Biochemist: The target is a STAS/SEC14 domain-containing protein from Blastopirellula, possibly just one domain of it, and the binder is an antibody Fv.

The target sequence is MVSQVDFTIEDDILVAKVSGVWRKPADSLATLQQILEKAEAEDLHQVLYLSEVTGSAPSTLEAHFLGERAAAILGPLVLGYVPVAEREAKLEESVRFITQVAQNRGLLSRQFADQTAARGWLSRQRAG

The starting design is VH: EVQLVESGGGLIQPGGSLRLSCVVSGFKLYYYGMSWIRQAPGKGLEWVSVIETNGDTYYADSVKGRFTISRDSSQNTLYLQMNSLRAEDTAVYYCARLTLYLDAWGQGTLVTVSS VL: DIQMTQSPSPLSASVGDRVTITCQASQDIDTFLNWYQQKPGKAPKLLIHDASKLQAGVPSRFSGSGSGTDFTFTISSLQPEDIATYYCQQDYSDLLTFGGGTKVEIK

Computed backbone of the complex, before any changes:
């Protein structure tokens, strides 16, 4: 496995810190499934996804596929995404596109520049 | 322990309707996709339908328009409504949990469509 | 629709033999292929996911390989309890199609 997920729970938010080198779509899907299963085990619905993932950006076709699958897998959850490492522009563009595809398929998700904004947004979604 | 228990199978005439149920335990249905798979006597596995965690549904061409997959997450129960049944729908029907894979299966319920 | 073609079917082998089953997809499905075992009178059991990754508790004599369109399932040393029908299944599309199955019998 070229990626790793570390979980903590903070104020009823599941914090998923994802690290490693991205190789292929199946690695991303495995990560998303781990997040879902941890959320179920802890009866949580808000996820803060902290990404330290490096490596090549997914192709446009791969990013579209990932967005569709992310919505299908994480459907019951609310996701705030935060890149916590400096990243190449192509990777940032891919994540933005993945997020847009997932949103179009009904996933309540957003990308943020920092954790404070993400945590605030996640808290407001729970209250609403 | 993860368990899936199908029920509602039986003998029905062509053109009839049945509703299958699958009661799950050991996991919360709300968090998982679910699928129906069938197996005609002496034949292989045939995927029938899936419902994803986000509520999207998909059907095999052979059942599209006649079968409806649905769920009641509060009762941890998956359903398959089968209308306009045909002889070729005769099979053991399995429910299965969909993670990235069909990783847990029930023992099946037999549906026989015959005059 | 993505069609899955398995071979051989059926297959007879002796205890201790290396058994190989192949599965071919009608289009590129990357590594989104799973292998199931169904013993007579029982529900199917997932053995391998993502082409090559063993489920917990599955004996190491089982293995899988391949990507794209051509996939292989292997039992390195056939045991009597491995008498079953084996199915491949793709999950690249939302239409989770299965191969036709390979019945493995002891000579």
């Amino acid at each position: 496995m070229v990626s790793q997920v570390d979980f903590t729970i903070e104020d009823d938010i599941l914090v998923a810190k994802v690290s490693g080198v991205w190789r292929k779509p199946a690695d991303s899907l495995a990560t998303l499934q781990q997040i879902l299963e941890k959320a179920e085990a802890e009866d949580l619905h808000q996820v803060l996804y902290l990404s330290e993932v490096t490596g090549s950006a997914p192709s446009t076709l791969e990013a579209h596929f990932l967005g569709e699958r992310a919505a299908a897998i994480l459907g019951p959850l609310v996701l705030g995404y935060v890149p916590v490492a400096e990243r190449e522009a192509k990777l940032e563009e891919s994540v933005r596109f993945i997020t847009q595809v997932a949103q179009n398929r009904g996933l309540l998700s957003r990308q943020f520049a920092d954790q404070t904004a993400a945590r605030g947004w996640l808290s407001r979604q729970r209250a609403g | 322990e993860v368990q899936l228990v199908e029920s509602g199978g039986g003998l029905i005439q062509p053109g009839g309707s049945l509703r299958l149920s699958c009661v799950v335990s050991g996991f919360k249905l709300y968090y998982y996709g679910m699928s129906w798979i069938r197996q005609a006597p002496g034949k292989g596995l045939e995927w029938v339908s899936v419902i994803e965690t986000n509520g999207d549904t998909y059907y095999a061409d052979s059942v599209k328009g006649r079968f409806t997959i649905s769920r009641d997450s509060s009762q941890n129960t998956l359903y398959l409504q089968m209308n306009s049944l045909r002889a070729e729908d005769t099979a053991v029907y399995y429910c299965a949990r969909l993670t990235l894979y069909l990783d847990a299966w029930g023992q099946g319920t037999l549906v026989t469509v015959s005059s | 629709d993505i069609q899955m073609t398995q071979s051989p079917s059926p297959l007879s082998a002796s205890v201790g033999d290396r058994v190989t089953i192949t599965c071919q997809a009608s289009q590129d499905i990357d590594t989104f292929l799973n292998w199931y075992q169904q013993k007579p009178g029982k529900a199917p059991k997932l053995l391998i996911h993502d082409a090559s990754k063993l489920q917990a508790g599955v004996p190491s004599r089982f293995s899988g390989s391949g990507s794209g369109t051509d996939f292989t399932f292997t039992i390195s040393s056939l045991q009597p309890e491995d008498i079953a029908t084996y199915y491949c299944q793709q999950d690249y599309s939302d239409l989770l199609t299965f191969g036709g199955g390979t019945k493995v019998e002891i000579k």

How does this Fv sit on the target?

Structural biologist: The predictions give it no dependable position. All the structures here are modeled, so every effect on binding is computed rather than measured. Numbering runs sequentially along each chain, with no antibody scheme. I label binder residues heavy or light, and the rest belong to the target. Each mutant is compared with the parent, the best design so far.

Biochemist: What happens with heavy T53R + light T31N?

Structural biologist: The predicted effect is negative, so the starting design remains the parent. A long, charged arginine replaces a small threonine in CDR-H2, and an amide replaces a hydroxyl in CDR-L1. Neither design is placed reliably, so contacts cannot explain the difference.

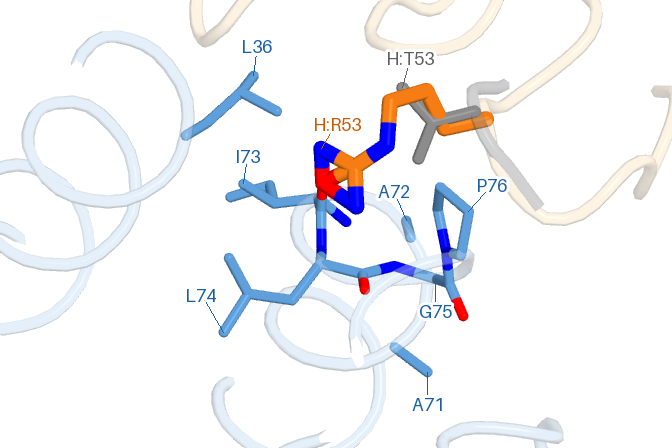
Heavy T53R near target L36 and A71 through P76, with the old side chain gray, the new one orange and target residues blue. These views use one predicted model apiece and draw its polar contacts as dashes; the text goes by what most predictions agree on, which may be fewer bonds.

Biochemist: And light D30N + D91W?

Structural biologist: That is a large predicted gain, and it becomes the parent. The Fv now adopts a defined pose, with light W91 in CDR-L3 resting against target L29 and R69, while light N30 in CDR-L1 only grazes E62. Tryptophan offers a broad surface for a leucine and the stem of an arginine, and asparagine removes a negative charge near a glutamate. The tryptophan looks the likelier contributor, but neither mutation is tested alone.

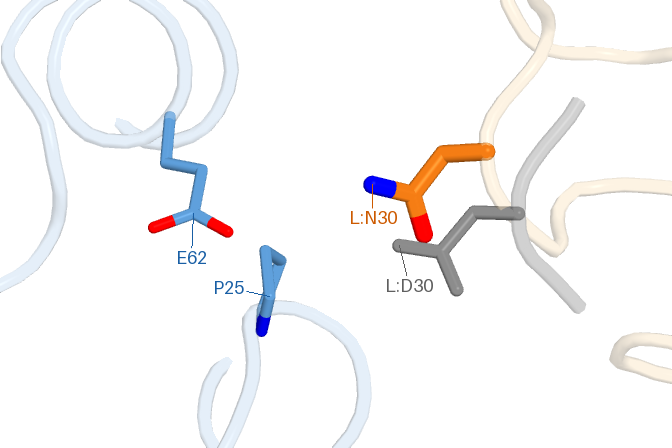
Light D30N with target P25 and E62.

Biochemist: How about heavy Y32E + light D94H?

Structural biologist: The pair is predicted to weaken binding severely, and the pose becomes uncertain. In the parent, heavy Y32 in CDR-H1 lies against target E40 and hydrogen-bonds to it, while light D94 in CDR-L3 forms a salt bridge with R69. The mutant brings an acid toward an acid and removes the arginine's charged partner. Either could account for the result.

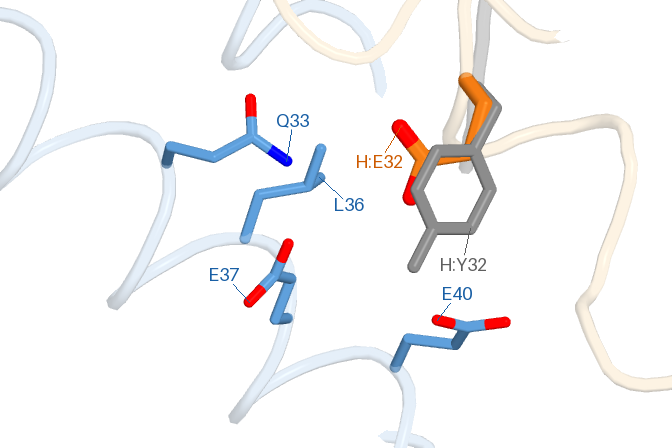
Heavy Y32E overlaid on the parent's pose, with target Q33, L36, E37 and E40.

Biochemist: What does light Y92Q do?

Structural biologist: It is predicted to impair binding. This CDR-L3 tyrosine leans on target F65, and glutamine still reaches that residue. I infer that a flexible, polar chain makes a poorer partner for phenylalanine than another ring does.

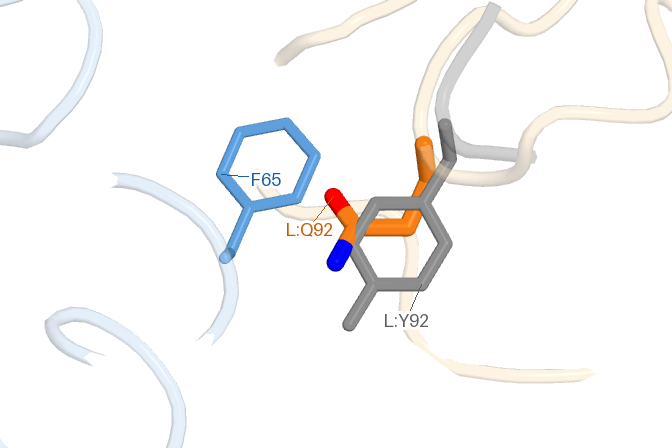
Light Y92Q beside target F65.

Biochemist: And light Y92L?

Structural biologist: Also a predicted loss, so the tyrosine stays. Leucine keeps the contact with target F65, though elsewhere heavy N54 loses a hydrogen bond to the R105 backbone. Hydrophobicity alone seems insufficient here, and tyrosine's size or flat aromatic face may be what counts.

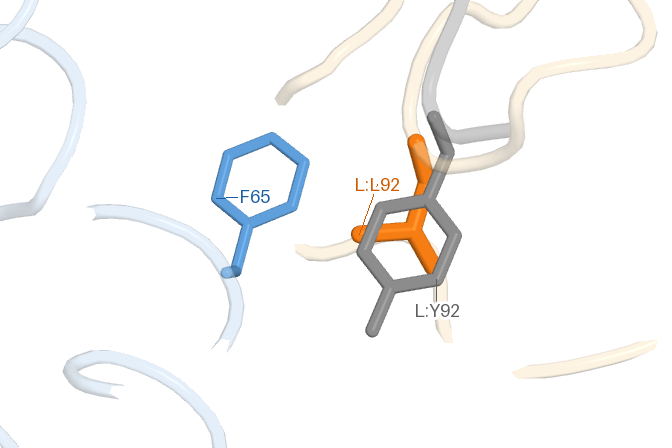
Light Y92L beside target F65.

Biochemist: What comes of heavy Y30V + Y31L?

Structural biologist: The predicted effect is strongly negative, and the Fv can no longer be placed with confidence. Both positions are in CDR-H1. The parent's heavy Y30 touches target P76, while heavy Y31 nestles against L36, A39 and E40 and hydrogen-bonds to H45 and the L44 backbone. The replacements are shorter and lack hydroxyls, so they probably give up both surface and polar anchoring, in shares I cannot separate.

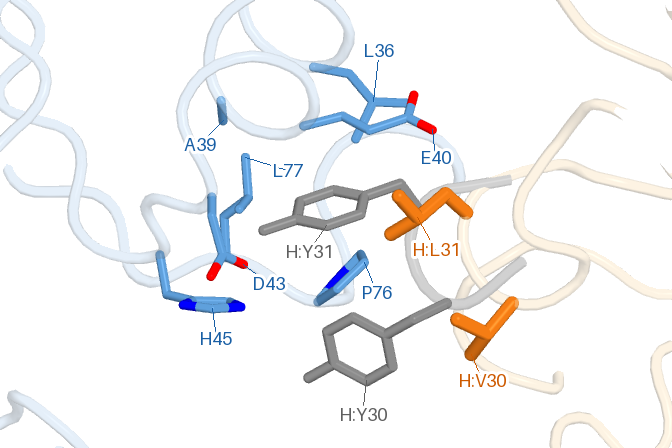
Heavy Y30V and Y31L with target L36, A39, E40, D43, H45, P76 and L77.

Biochemist: Take heavy T53V + L100S.

Structural biologist: That mutant is far inferior by the score and has no settled pose. Heavy T53 touches target P76 and hydrogen-bonds to the backbone of A72 and G75, where a helix gives way to a loop. Valine has a similar shape but no hydroxyl. Meanwhile, heavy L100 in CDR-H3 covers L29, Q33 and I73, a largely nonpolar patch that serine is too small and polar to fill. Both changes are plausible causes.

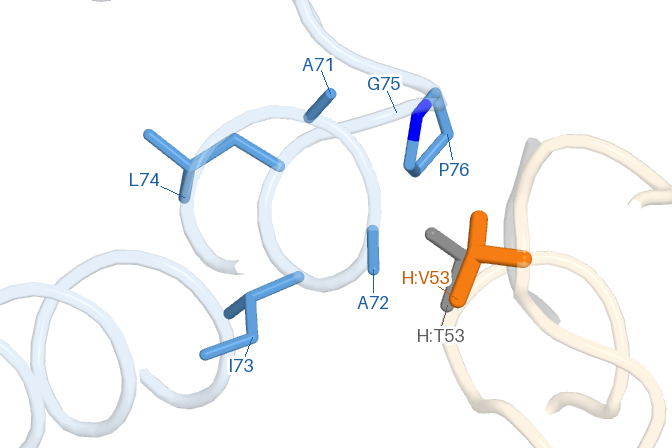
Heavy T53V with target A71 through P76.

Biochemist: What about light F32N + K53R?

Structural biologist: It brings a large predicted loss, with the docking again unresolved. Light F32 in CDR-L1 fits against target P25, L29 and F65, a hydrophobic cluster ill suited to asparagine. Light K53 in CDR-L2 sits near the similarly charged K24, and arginine keeps that charge. I suspect the missing ring, although the pair cannot establish it.

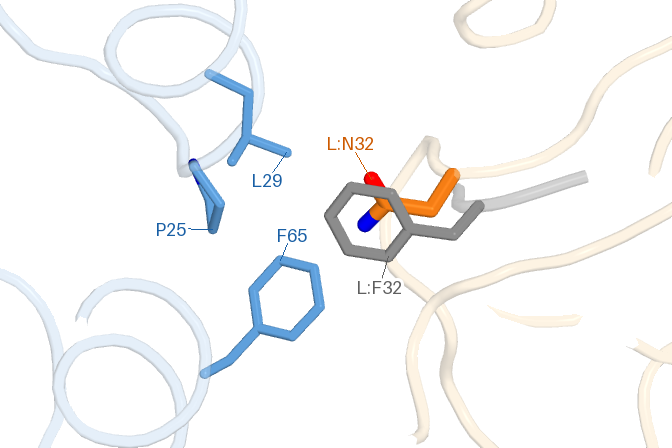
Light F32N with target P25, L29 and F65.

Biochemist: And heavy T99V?

Structural biologist: It is predicted to improve binding and is carried forward. The CDR-H3 threonine touches target Q33, whereas valine reaches both Q33 and L36. Exchanging a hydroxyl for a methyl probably suits the neighboring leucine. Other contacts shift too: heavy Y30 meets H45, heavy Y31 hydrogen-bonds to D43, heavy T53 gains a backbone-to-backbone hydrogen bond with A72, and light K53 is no longer close to K24.

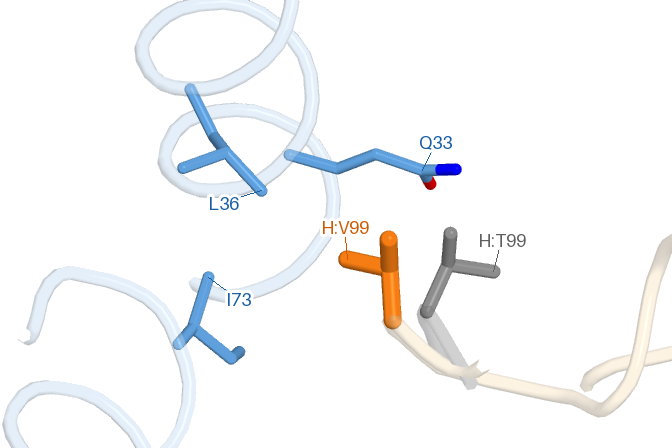
Heavy T99V with target Q33, L36 and I73.

Biochemist: How does heavy E52N + T53S fare?

Structural biologist: The predicted effect is positive, making this the new parent. In CDR-H2, heavy N52 keeps the glutamate's contact with target A72. Heavy S53 preserves the hydrogen bonds to the backbone of A72, I73 and G75, while giving up threonine's packing against I73 and P76. Heavy Y31 trades P76 for L77. The salt bridges from heavy E52 and D56 to R105 disappear, so they seem dispensable. The smaller residues may seat the loop more comfortably, but the contacts do not clearly explain the gain.

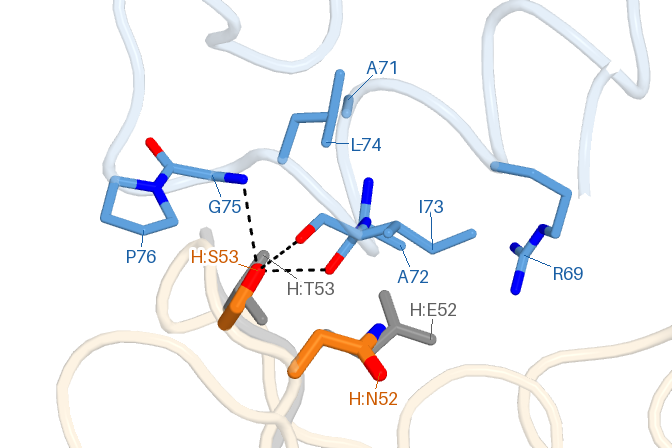
Heavy E52N and T53S with target R69 and A71 through P76.

Biochemist: What is the effect of heavy Y31H + light F32M?

Structural biologist: It is predicted to impair binding greatly, and the model loses its defined pose. Heavy Y31 now contacts target L36, A39, E40 and L77, with hydrogen bonds to D43, H45 and the L44 backbone. Histidine may be too short to span that site. Methionine keeps light position 32 hydrophobic but offers P25, L29 and F65 no rigid ring. Either substitution could be responsible.

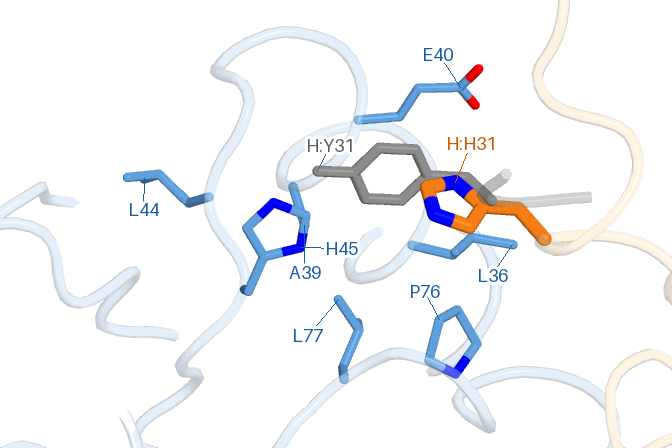
Heavy Y31H with target L36, A39, E40, L44, H45, P76 and L77.

Biochemist: And heavy Y32L?

Structural biologist: That mutant is inferior by the score. Leucine still meets target L36 but loses tyrosine's packing and hydrogen bond with E40. Heavy K28 also loses its salt bridge to D43, and heavy S53 some of its bonds to the target backbone, despite new packing elsewhere. The site appears to favor a ring with a hydroxyl, able to serve both the leucine and the glutamate.

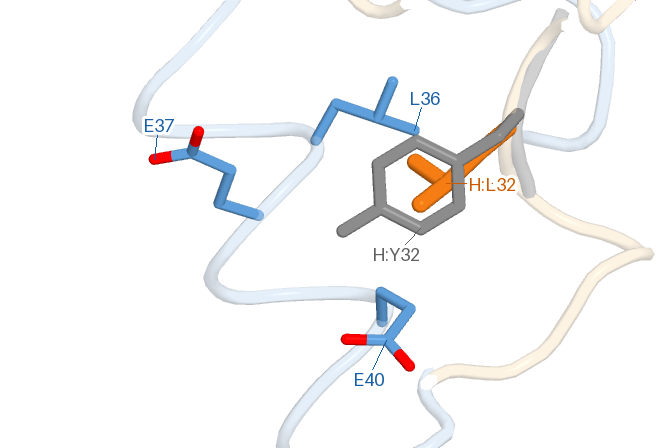
Heavy Y32L with target L36, E37 and E40.

Biochemist: What about heavy V99Q?

Structural biologist: The mutation is predicted to weaken binding. Glutamine touches and hydrogen-bonds to target Q33 and E37, but abandons valine's contact with L36, and heavy Y31 loses its bond to D43. New hydrogen bonds need not pay off, since polar groups must shed water to form them. As threonine also misses L36, nonpolar contact there seems to matter more.

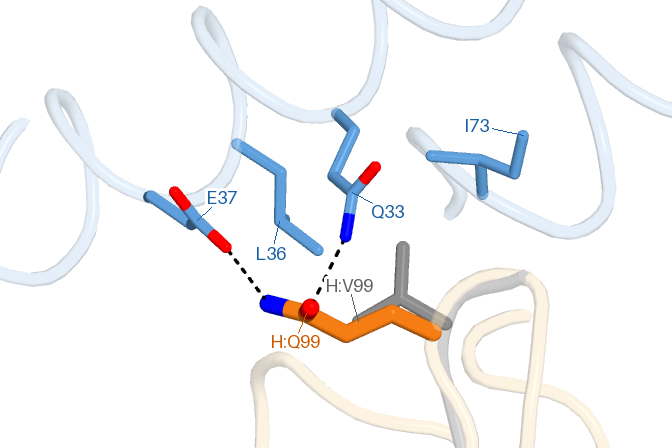
Heavy V99Q with target Q33, L36, E37 and I73.

Biochemist: And heavy L100Y?

Structural biologist: The predicted effect is about neutral, so the parent keeps its leucine. In this parent, leucine contacts target L29 and Q33. Tyrosine retains both and adds I73, which heavy V99 now touches as well. The site evidently has room for a ring, but the added contact brings no clear benefit.

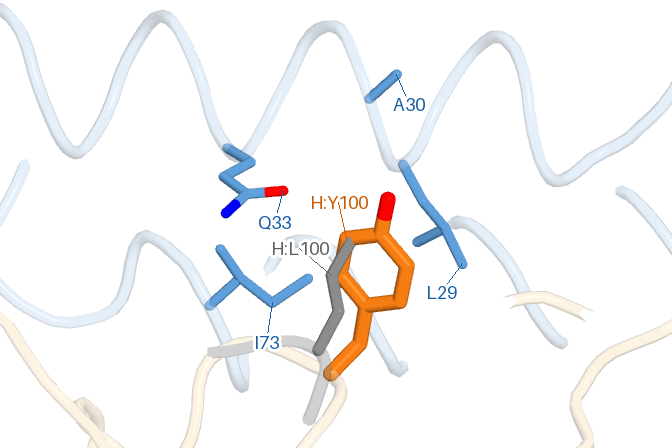
Heavy L100Y with target L29, A30, Q33 and I73.

Biochemist: How about heavy S53R + light Y92R?

Structural biologist: Together they give a large predicted loss. Heavy R53 spreads across target L36, I73, L74 and P76 and keeps some backbone bonds, but loses the one to G75 and serine's side-chain bond to A72. Heavy Y31 also leaves L77. Light R92 still touches F65, without an aromatic ring. A charge among nonpolar residues may be costly, though other replacements of light Y92 are unfavorable on their own, so heavy R53 cannot take all the blame.

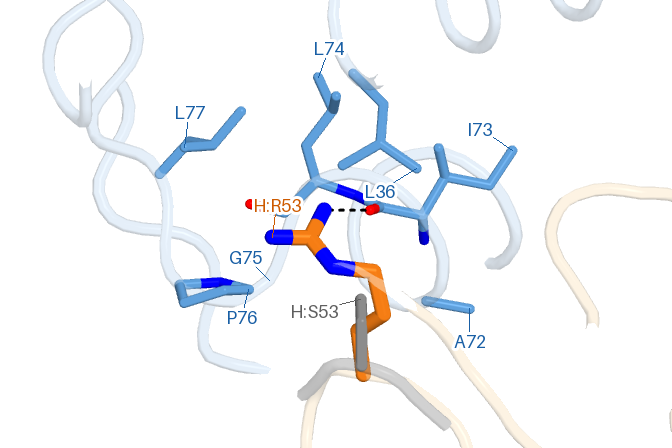
Heavy S53R with target L36 and A72 through L77.

Biochemist: What happens with heavy S53L + light F32Y?

Structural biologist: The predicted effect is sharply negative, with no trustworthy pose. Leucine adds bulk and cannot reproduce serine's side-chain hydrogen bonds to the target backbone around A72, I73 and G75. Tyrosine keeps the ring at light position 32 but adds a hydroxyl near the nonpolar P25, L29 and F65. Either change might disrupt the fit.

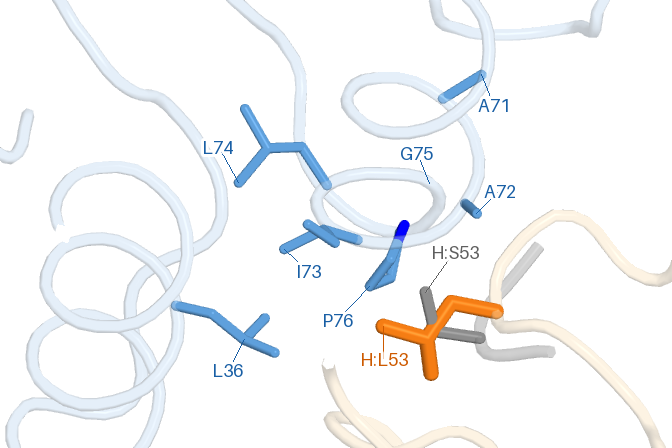
Heavy S53L with target L36 and A71 through P76.

Biochemist: Which design comes out best overall?

Structural biologist: The one carrying light D30N + D91W and heavy E52N + T53S + T99V. It is far superior to the start by the score, and its interface is confidently predicted.

Its sequence is VH: EVQLVESGGGLIQPGGSLRLSCVVSGFKLYYYGMSWIRQAPGKGLEWVSVINSNGDTYYADSVKGRFTISRDSSQNTLYLQMNSLRAEDTAVYYCARLVLYLDAWGQGTLVTVSS VL: DIQMTQSPSPLSASVGDRVTITCQASQDINTFLNWYQQKPGKAPKLLIHDASKLQAGVPSRFSGSGSGTDFTFTISSLQPEDIATYYCQQWYSDLLTFGGGTKVEIK

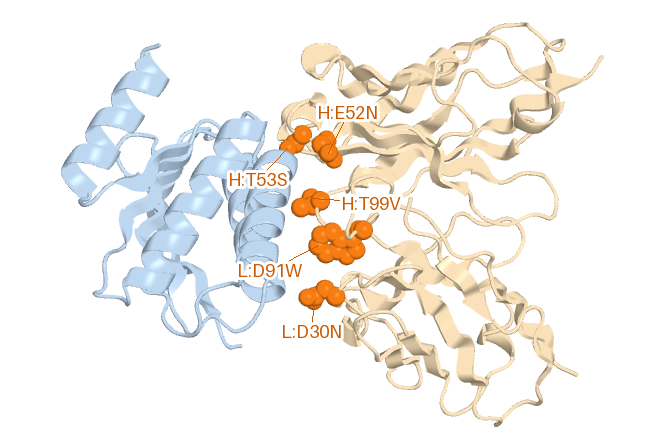
The whole final complex, with the target pale blue, the binder pale orange and side chains that differ from the start as orange spheres.

Biochemist: So what does this target want from a binder?

Structural biologist: The predictions favor aromatic side chains at both ends of a mostly helical surface. At one end, light F32, W91 and Y92 cover target P25, L29, F65 and R69, with light D94 supplying an acid for R69. At the other, heavy Y30, Y31 and Y32 engage L36, E40, H45 and their neighbors, the latter two tyrosines combining packing with hydrogen bonds, while heavy K28 pairs with D43.

Between them, the models prefer a compact nonpolar residue at heavy 99 against L36, and accept leucine or tyrosine at heavy 100 against L29. Heavy Y101 hydrogen-bonds to Q33. Heavy 53 appears to need a small hydroxyl-bearing side chain for the backbone from A72 to G75, with serine favored alongside heavy N52.

Single mutations argue against replacing the tyrosine at light 92 or heavy 32 with leucine, and against polar residues at light 92 or heavy 99 that give up the ring or the contact with L36. Paired mutations suggest, less firmly, avoiding bulky or purely nonpolar residues at heavy 53, an acid facing E40, and changes to heavy Y31 or light F32.